# Substitutions in a minibinder against dihydroneopterin aldolase

The target was a bacterial dihydroneopterin aldolase.

Target sequence: MKIFFEGLELETIIGLWDWERKEKRIILCDCIVEFDYQKSDAIEDTINYADLATSFRKIAQDQSYYLLERLLEDLKTFMHENIPQLLAYQIKLTKIDVLEHAKCCGVEDTWSKSNKHSI

Starting binder sequence: NNGMSLDELMEEFRRLAAKGPEGDEEAKAVLIRIAEKMLEEAAAAEDEAEKRELKRKLYQASNMSMSVELDAAAREKLQGIFDRVYDKLNQ

Predicted structure:
Amino acid sequence: MKIFFEGLELETIIGLWDWERKEKRIILCDCIVEFDYQKSDAIEDTINYADLATSFRKIAQDQSYYLLERLLEDLKTFMHENIPQLLAYQIKLTKIDVLEHAKCCGVEDTWSKSNKHSI
Amino acid sequence: NNGMSLDELMEEFRRLAAKGPEGDEEAKAVLIRIAEKMLEEAAAAEDEAEKRELKRKLYQASNMSMSVELDAAAREKLQGIFDRVYDKLNQ
Repeated sequence: MKIFFEGLELETIIGLWDWERKEKRIILCDCIVEFDYQKSDAIEDTINYADLATSFRKIAQDQSYYLLERLLEDLKTFMHENIPQLLAYQIKLTKIDVLEHAKCCGVEDTWSKSNKHSI
Repeated sequence: NNGMSLDELMEEFRRLAAKGPEGDEEAKAVLIRIAEKMLEEAAAAEDEAEKRELKRKLYQASNMSMSVELDAAAREKLQGIFDRVYDKLNQ
């Protein structure tokens, strides 16, 4: 089963310049998570995407970063440590208003359990 | 250049940066002029719409700095000017 959210607003400090360290900015997060669904109507048997989104926002809010890639790694680590039925994910972090002739830029990564021992 | 608007300076930077490494020295000089022009405009800005637009351009100029090679002196100069722009916009 896949669950997802798009355009989640993360508030965090991102950037190398001193002025960028003085206030939080909005980073957009898109995330798709695949997990082994047990086919029950019990909430404890599925991933609650609202709780995942709240956890991502808390991680971003409680930390500061120089690089967007480092925030991405923290979110990936959270999923690995807190989703025991995790099979795969795709996650993208997006900055807005940093390129004049582009709407956005950012980083994206995917992971799949079947590729863990690839040659 | 003293006669160019902020938008004209930013367009000139993009033209010079598009040349690759051979344009880097000129692009660096224009980036410093962009930062100085932003400081002039931030000091003169009176309404919140002007300040928000200048803050957007401060993000863009900060990103432009990543596309050229900066020596330590240029980096320190830009750091100081960017900080002063930010402080003016938050008065």

All structures here were predicted, and every verdict on binding came from scoring those models rather than from measurement.

## L70F+Y86M

The L70F+Y86M mutant scored far below the starting sequence. Binder L70, in a loop, had rested against target W17. Y86, on the binder's fourth helix, had lain against target W19, K22 and E23 and hydrogen-bonded to E23. Methionine lacks both the ring and the hydroxyl, a plausible cost, but the mutant could not be placed reliably on the target, and either substitution could have been responsible.

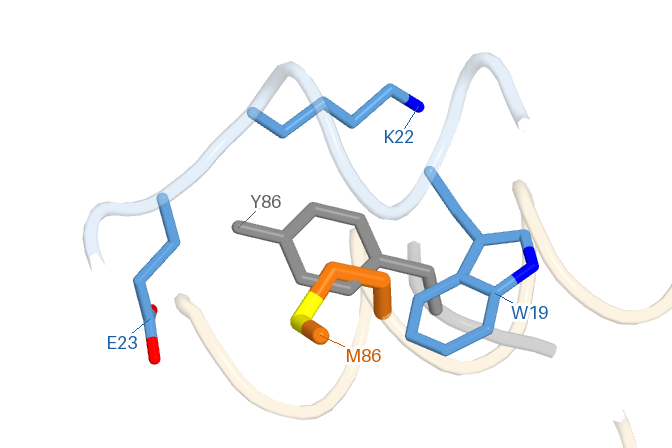
Binder substitution Y86M beside target W19, K22 and E23, with the old side chain gray, the new one orange and target residues blue. Only one of the repeated predictions is pictured each time, with dashes for its possible hydrogen bonds; the text counts only contacts that most of the models share.

## R75Y+L78Y

R75Y+L78Y was predicted to destabilize the complex. Both fourth-helix positions touched target W17 before and after, and Y75 added a hydrogen bond to the backbone of target L16. However, binder L70 lost touch with W17, and binder F82 with target W19. The paired rings may have crowded their neighbors, and the starting design remained the parent sequence.

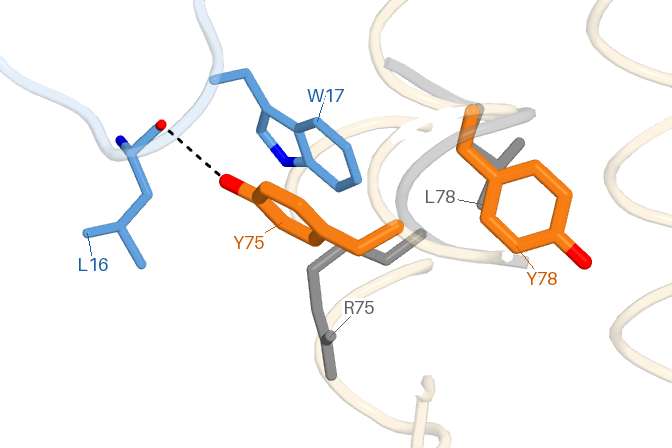
R75Y+L78Y with target L16 and W17.

## S65A+Q79N

S65A+Q79N scored above the parent sequence. On the binder's third helix, A65 gave up serine's hydrogen bond to target W17 but stayed against it. On the fourth, N79 kept glutamine's contacts with target W17 and D18, including a hydrogen bond to the D18 backbone, and added one to the D18 side chain.

Binder D83 also exchanged an unfavorable closeness to the negative D18 for a salt bridge with target K22. The shorter amide may have suited this polar patch, though neither substitution was tested alone. Both were carried forward.

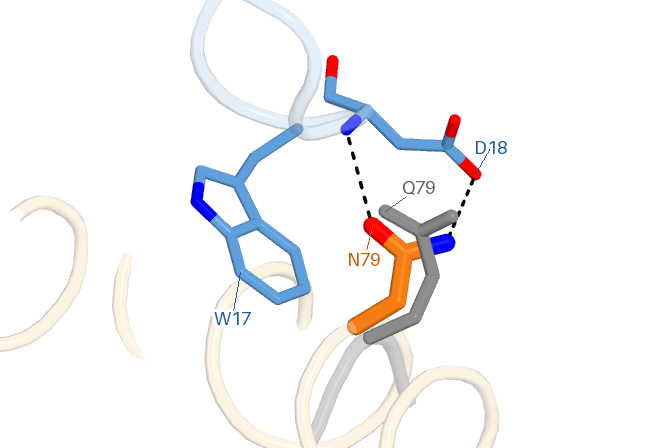
Q79N with target W17 and D18.

## R14M+M66L+R75K

R14M+M66L+R75K was predicted to be harmless, with no benefit either. On the binder's first helix, M14 lost arginine's salt bridge to target E100, while binder E11 gained a hydrogen bond to target H101 but approached the like-charged E100. L66 covered target L16 and W17 as methionine had, and K75 only grazed W17. Neither arginine appeared essential, and the parent sequence was retained.

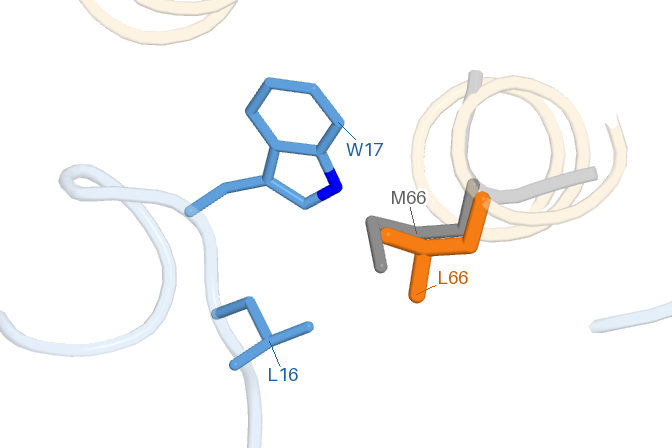
M66L with target L16 and W17.

## K28E+Q60H+N63T

The K28E+Q60H+N63T mutant was a better predicted binder and became the parent sequence. Position 28, on the binder's second helix, had no lasting target contact with either charge. On the third helix, H60 reached target V98 as well as E100, where glutamine had touched only E100. T63 hydrogen-bonded to the backbone of V98, a residue that N63 had merely leaned on in the parent sequence.

A flat ring and a small hydroxyl-bearing side chain plausibly fitted this target loop more closely, but this mutant could not apportion the credit.

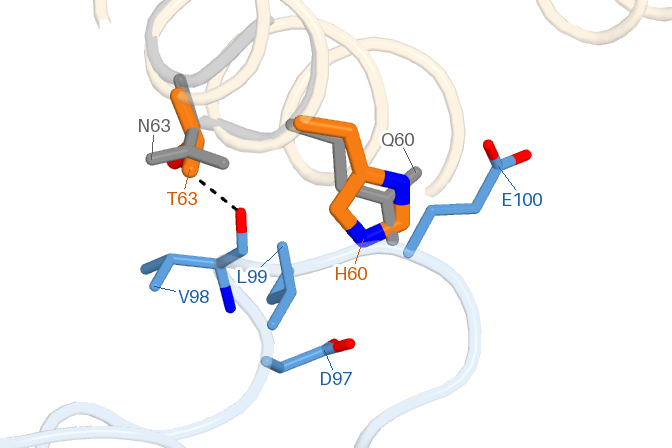
Q60H+N63T with target D97, V98, L99 and E100.

## N90T

N90T scored level with the parent sequence and was not kept. Neither side chain, near the end of the binder's fourth helix, engaged the target steadily. Binder R14 lost its contact with target H101, at no evident cost.

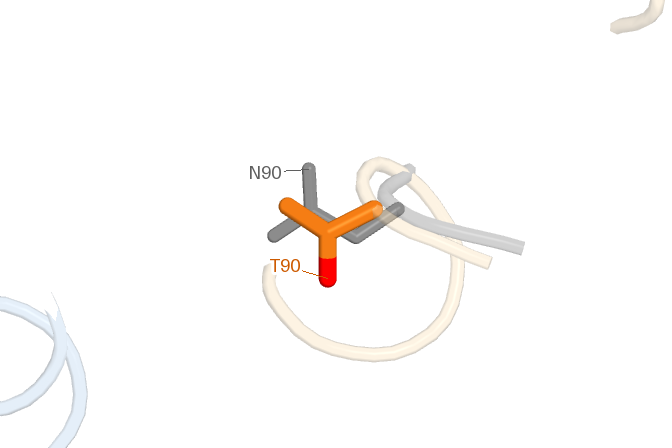
N90T, with no target residue near enough to be drawn.

## Y59V

Y59V was predicted to stabilize the complex. Tyrosine on the binder's third helix had touched target W19, R25 and V98, and valine kept the hydrophobic contacts with W19 and V98 while giving up R25. Meanwhile, binder K55 settled against W19, and binder H60 formed hydrogen bonds to the side chain and backbone of target D97.

Removing the bulky ring probably let these neighbors seat more closely, showing how a smaller residue can improve the fit around it. V59 joined the parent sequence.

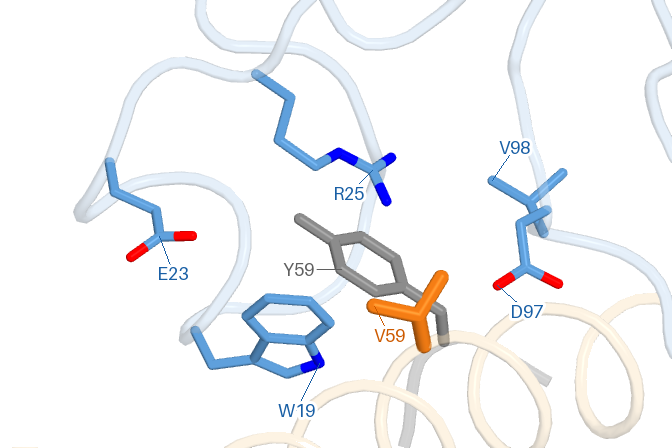
Y59V with target W19, E23, R25, D97 and V98.

## D83N

D83N made no real difference to predicted binding. The fourth-helix aspartate's salt bridge with target K22 became a hydrogen bond from asparagine. A neutral polar partner seemed sufficient, perhaps because binder D87 also offered K22 a negative charge. The parent sequence kept D83.

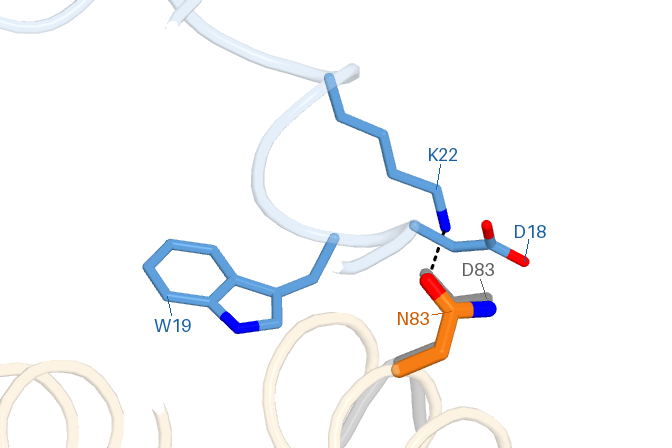
D83N with target D18, W19 and K22.

## R14Y+R75V

R14Y+R75V scored about the same as the parent sequence and was set aside. Binder R14 had formed a salt bridge with target E100 and touched H101, whereas Y14 lay against E100 and hydrogen-bonded to its backbone. V75 maintained contact with target W17, suggesting that this contact needed no positive charge.

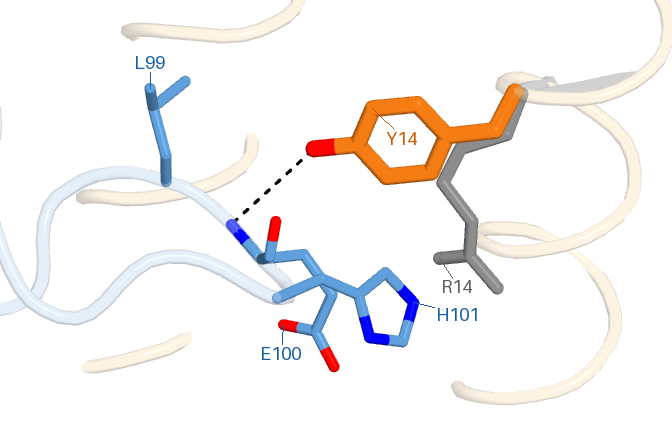
R14Y with target L99, E100 and H101.

## M66A

M66A was predicted to be harmless but no improvement, and it was not adopted. Methionine on the binder's third helix had rested on target W17, which alanine scarcely reached. Since leucine had also been tolerated here, position 66 probably contributed little of the packing around that tryptophan.

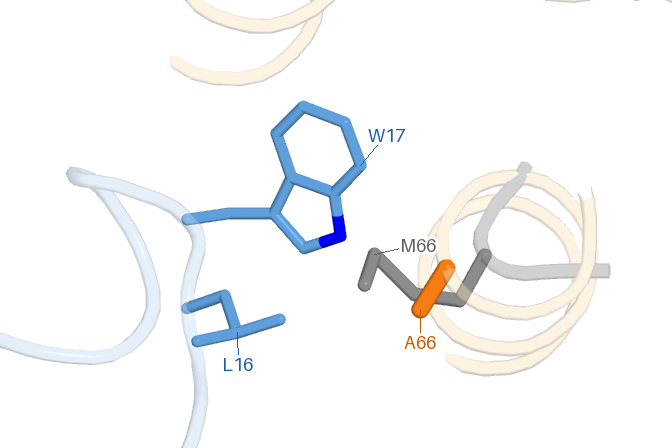
M66A with target L16 and W17.

## R14Y

On its own, R14Y scored on a par with the parent sequence. Tyrosine stayed against target E100 without arginine's salt bridge or its contact with H101. Binder K57 formed a salt bridge with E100 instead, and binder E11 hydrogen-bonded to H101 while nearing E100. These neighbors may have compensated, and R14 stayed in place.

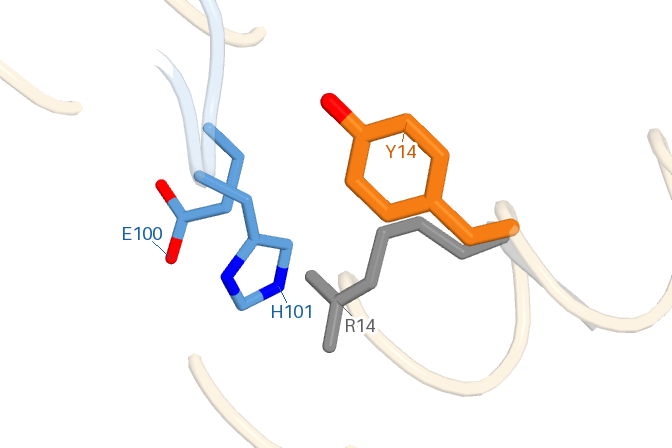
R14Y with target E100 and H101.

## R56L+H60Y+L78K

The R56L+H60Y+L78K mutant was a far poorer predicted binder. In the parent sequence, third-helix R56 formed a salt bridge with target D97, H60 hydrogen-bonded to D97, and L78 sat against target W17. The mutant removed a complementary charge, enlarged a closely fitted ring and put a charge at a hydrophobic contact. No trustworthy binding arrangement emerged, so the damage could not be traced to any one change.

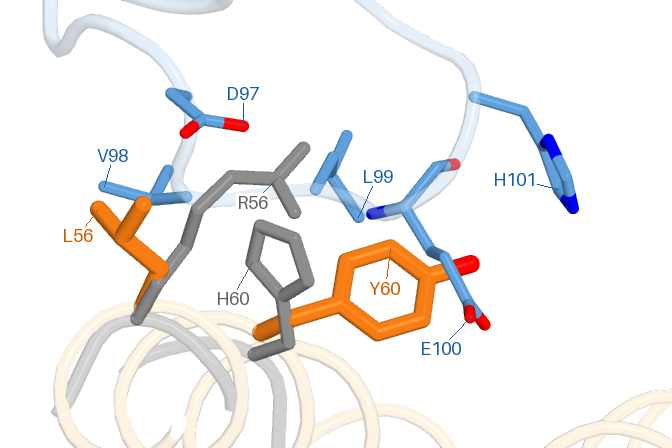
H60Y+R56L laid onto the parent sequence's pose, with target D97, V98, L99, E100 and H101.

## R56K

R56K was predicted to be harmful. Despite retaining the positive charge, lysine made no steady contact with the target. The salt bridge to target D97 disappeared, and so did binder H60's hydrogen bonds and packing with that residue. Arginine's longer reach and broad guanidinium group probably held D97 where histidine could also engage it, so the parent sequence kept R56.

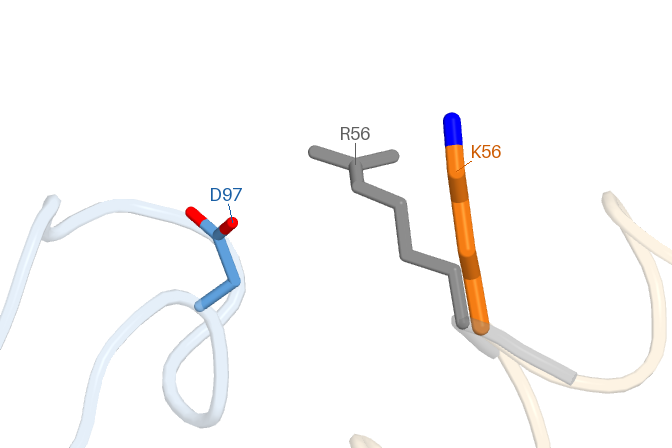
R56K with target D97.

## G3N

G3N left the predicted stability of the complex essentially unchanged and was not kept. This position lay in a loop at the binder's N-terminus, where neither glycine nor asparagine had a persistent target contact.

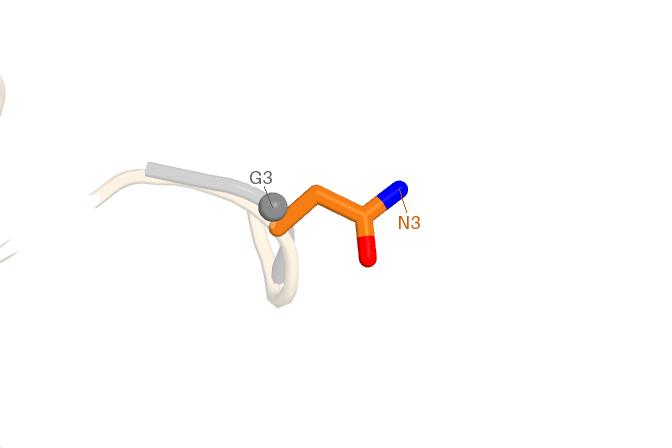
G3N, with no target residue within drawing range.

## R14Y+D83N

Together, R14Y+D83N scored neither above nor below the parent sequence to any meaningful degree. Binder Y14 lay against target E100 and H101 and hydrogen-bonded to the E100 backbone, while N83 hydrogen-bonded to target K22. As with each substitution alone, neutral contacts appeared to stand in adequately for salt bridges. The parent sequence was unchanged.

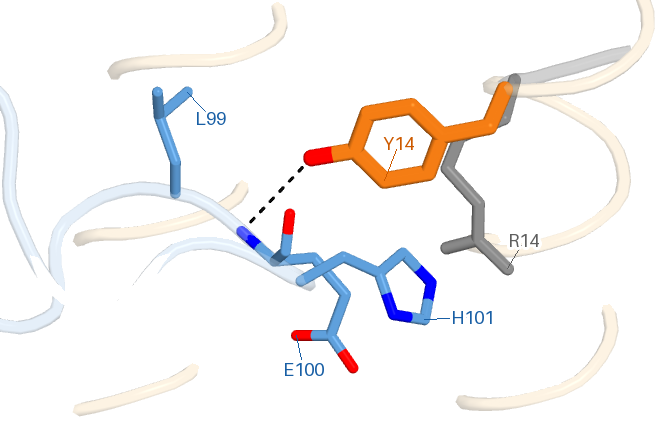
R14Y with target L99, E100 and H101.

## R56L+L78M+Y86L

R56L+L78M+Y86L was predicted to destabilize the complex severely, and no dependable model of the bound mutant resulted. The original binder residues had supplied the salt bridge to target D97, packing on W17, and contacts with W19, K22 and E23. Leucine could reproduce neither R56's charge nor Y86's hydrogen bond to E23. Either loss might explain the result, and a contribution from L78M could not be excluded.

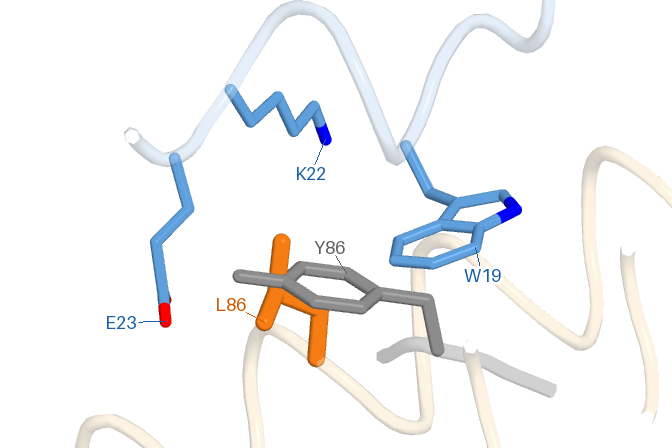
Y86L with target W19, K22 and E23.

## H60Q

Restoring the original glutamine with H60Q gave a poorer predicted binder, so histidine stayed. H60 had hydrogen-bonded to target D97 and packed against D97, V98 and E100, but Q60 touched only E100. Binder T63 also lost its packing against target V98 and L99. This reversal isolated histidine's value in the current parent sequence, and suggested that its rigid, polar ring helped seat the third helix against this loop.

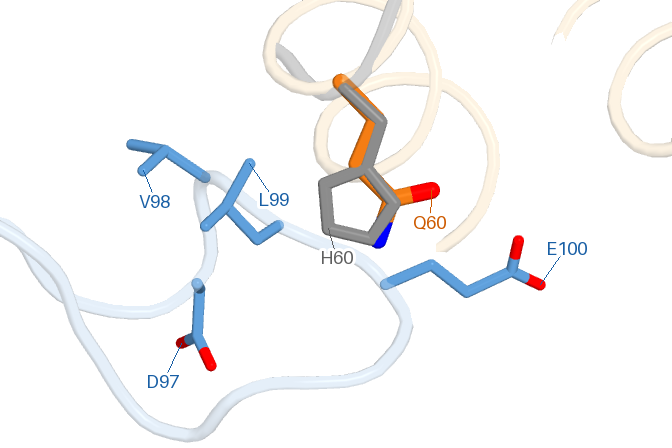
H60Q with target D97, V98, L99 and E100.

## K55L

K55L scored below the parent sequence and was not adopted. The third-helix lysine had lain against target W19 and formed a salt bridge with target E23. Leucine sustained neither contact, and binder Y86 lost its packing on E23. The site apparently suited lysine's combination of a long hydrocarbon stem and a charged tip.

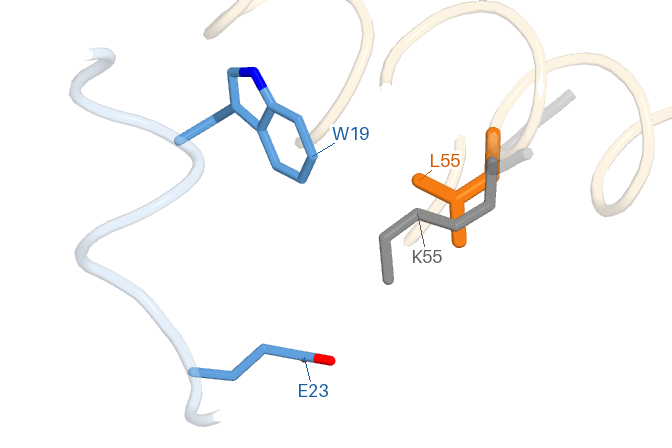
K55L with target W19 and E23.

## The final design

The best design overall carried K28E+Y59V+Q60H+N63T+S65A+Q79N. It scored far above the starting sequence, and its interface was predicted with confidence.

Final binder sequence: NNGMSLDELMEEFRRLAAKGPEGDEEAEAVLIRIAEKMLEEAAAAEDEAEKRELKRKLVHASTMAMSVELDAAAREKLNGIFDRVYDKLNQ

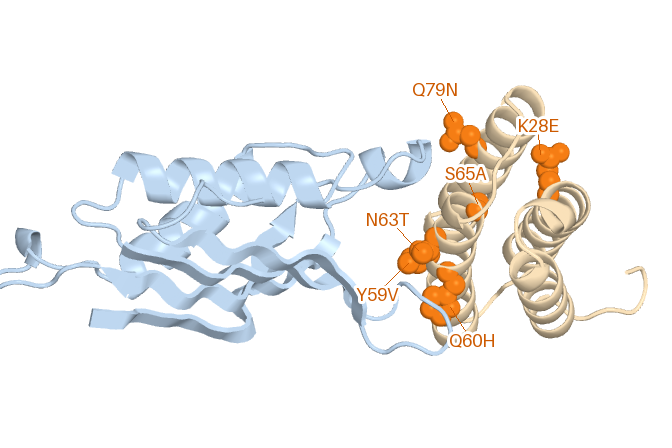
The whole final complex, with the target pale blue, the binder pale orange and side chains that differ from the start shown as orange spheres.

## What this target wants from a binder

The predictions favored a binder whose third and fourth helices gripped two target loop regions, one around W17 and W19 and the other from D97 to H101.

Around the tryptophans, the models favored close, largely hydrophobic packing. Binder A65, L78 and F82 met W17, L58 and V59 met W19, and S62 hydrogen-bonded to both, although L58, S62 and F82 were never varied. Compact valine was preferred to tyrosine at binder position 59. Along the polar rim, binder K55 paired with target E23, Y86 spanned target W19, K22 and E23, and N79 hydrogen-bonded to target D18.

At the other loop, the predictions favored arginine at binder position 56 and histidine at 60, both engaging target D97. Binder T63 bonded to the V98 backbone, but like A65 and N79 it was supported only in combination. Binder positions 14, 66, 75 and 83 tolerated several side chains, and the changes at 3 and 90 made no difference.

The predictions argued against trading R56 even for lysine, returning H60 to glutamine, replacing K55 with leucine, or placing tyrosines at both 75 and 78. They also counseled caution at binder L78 and Y86: every mutant that altered either scored lower, although each carried other substitutions too.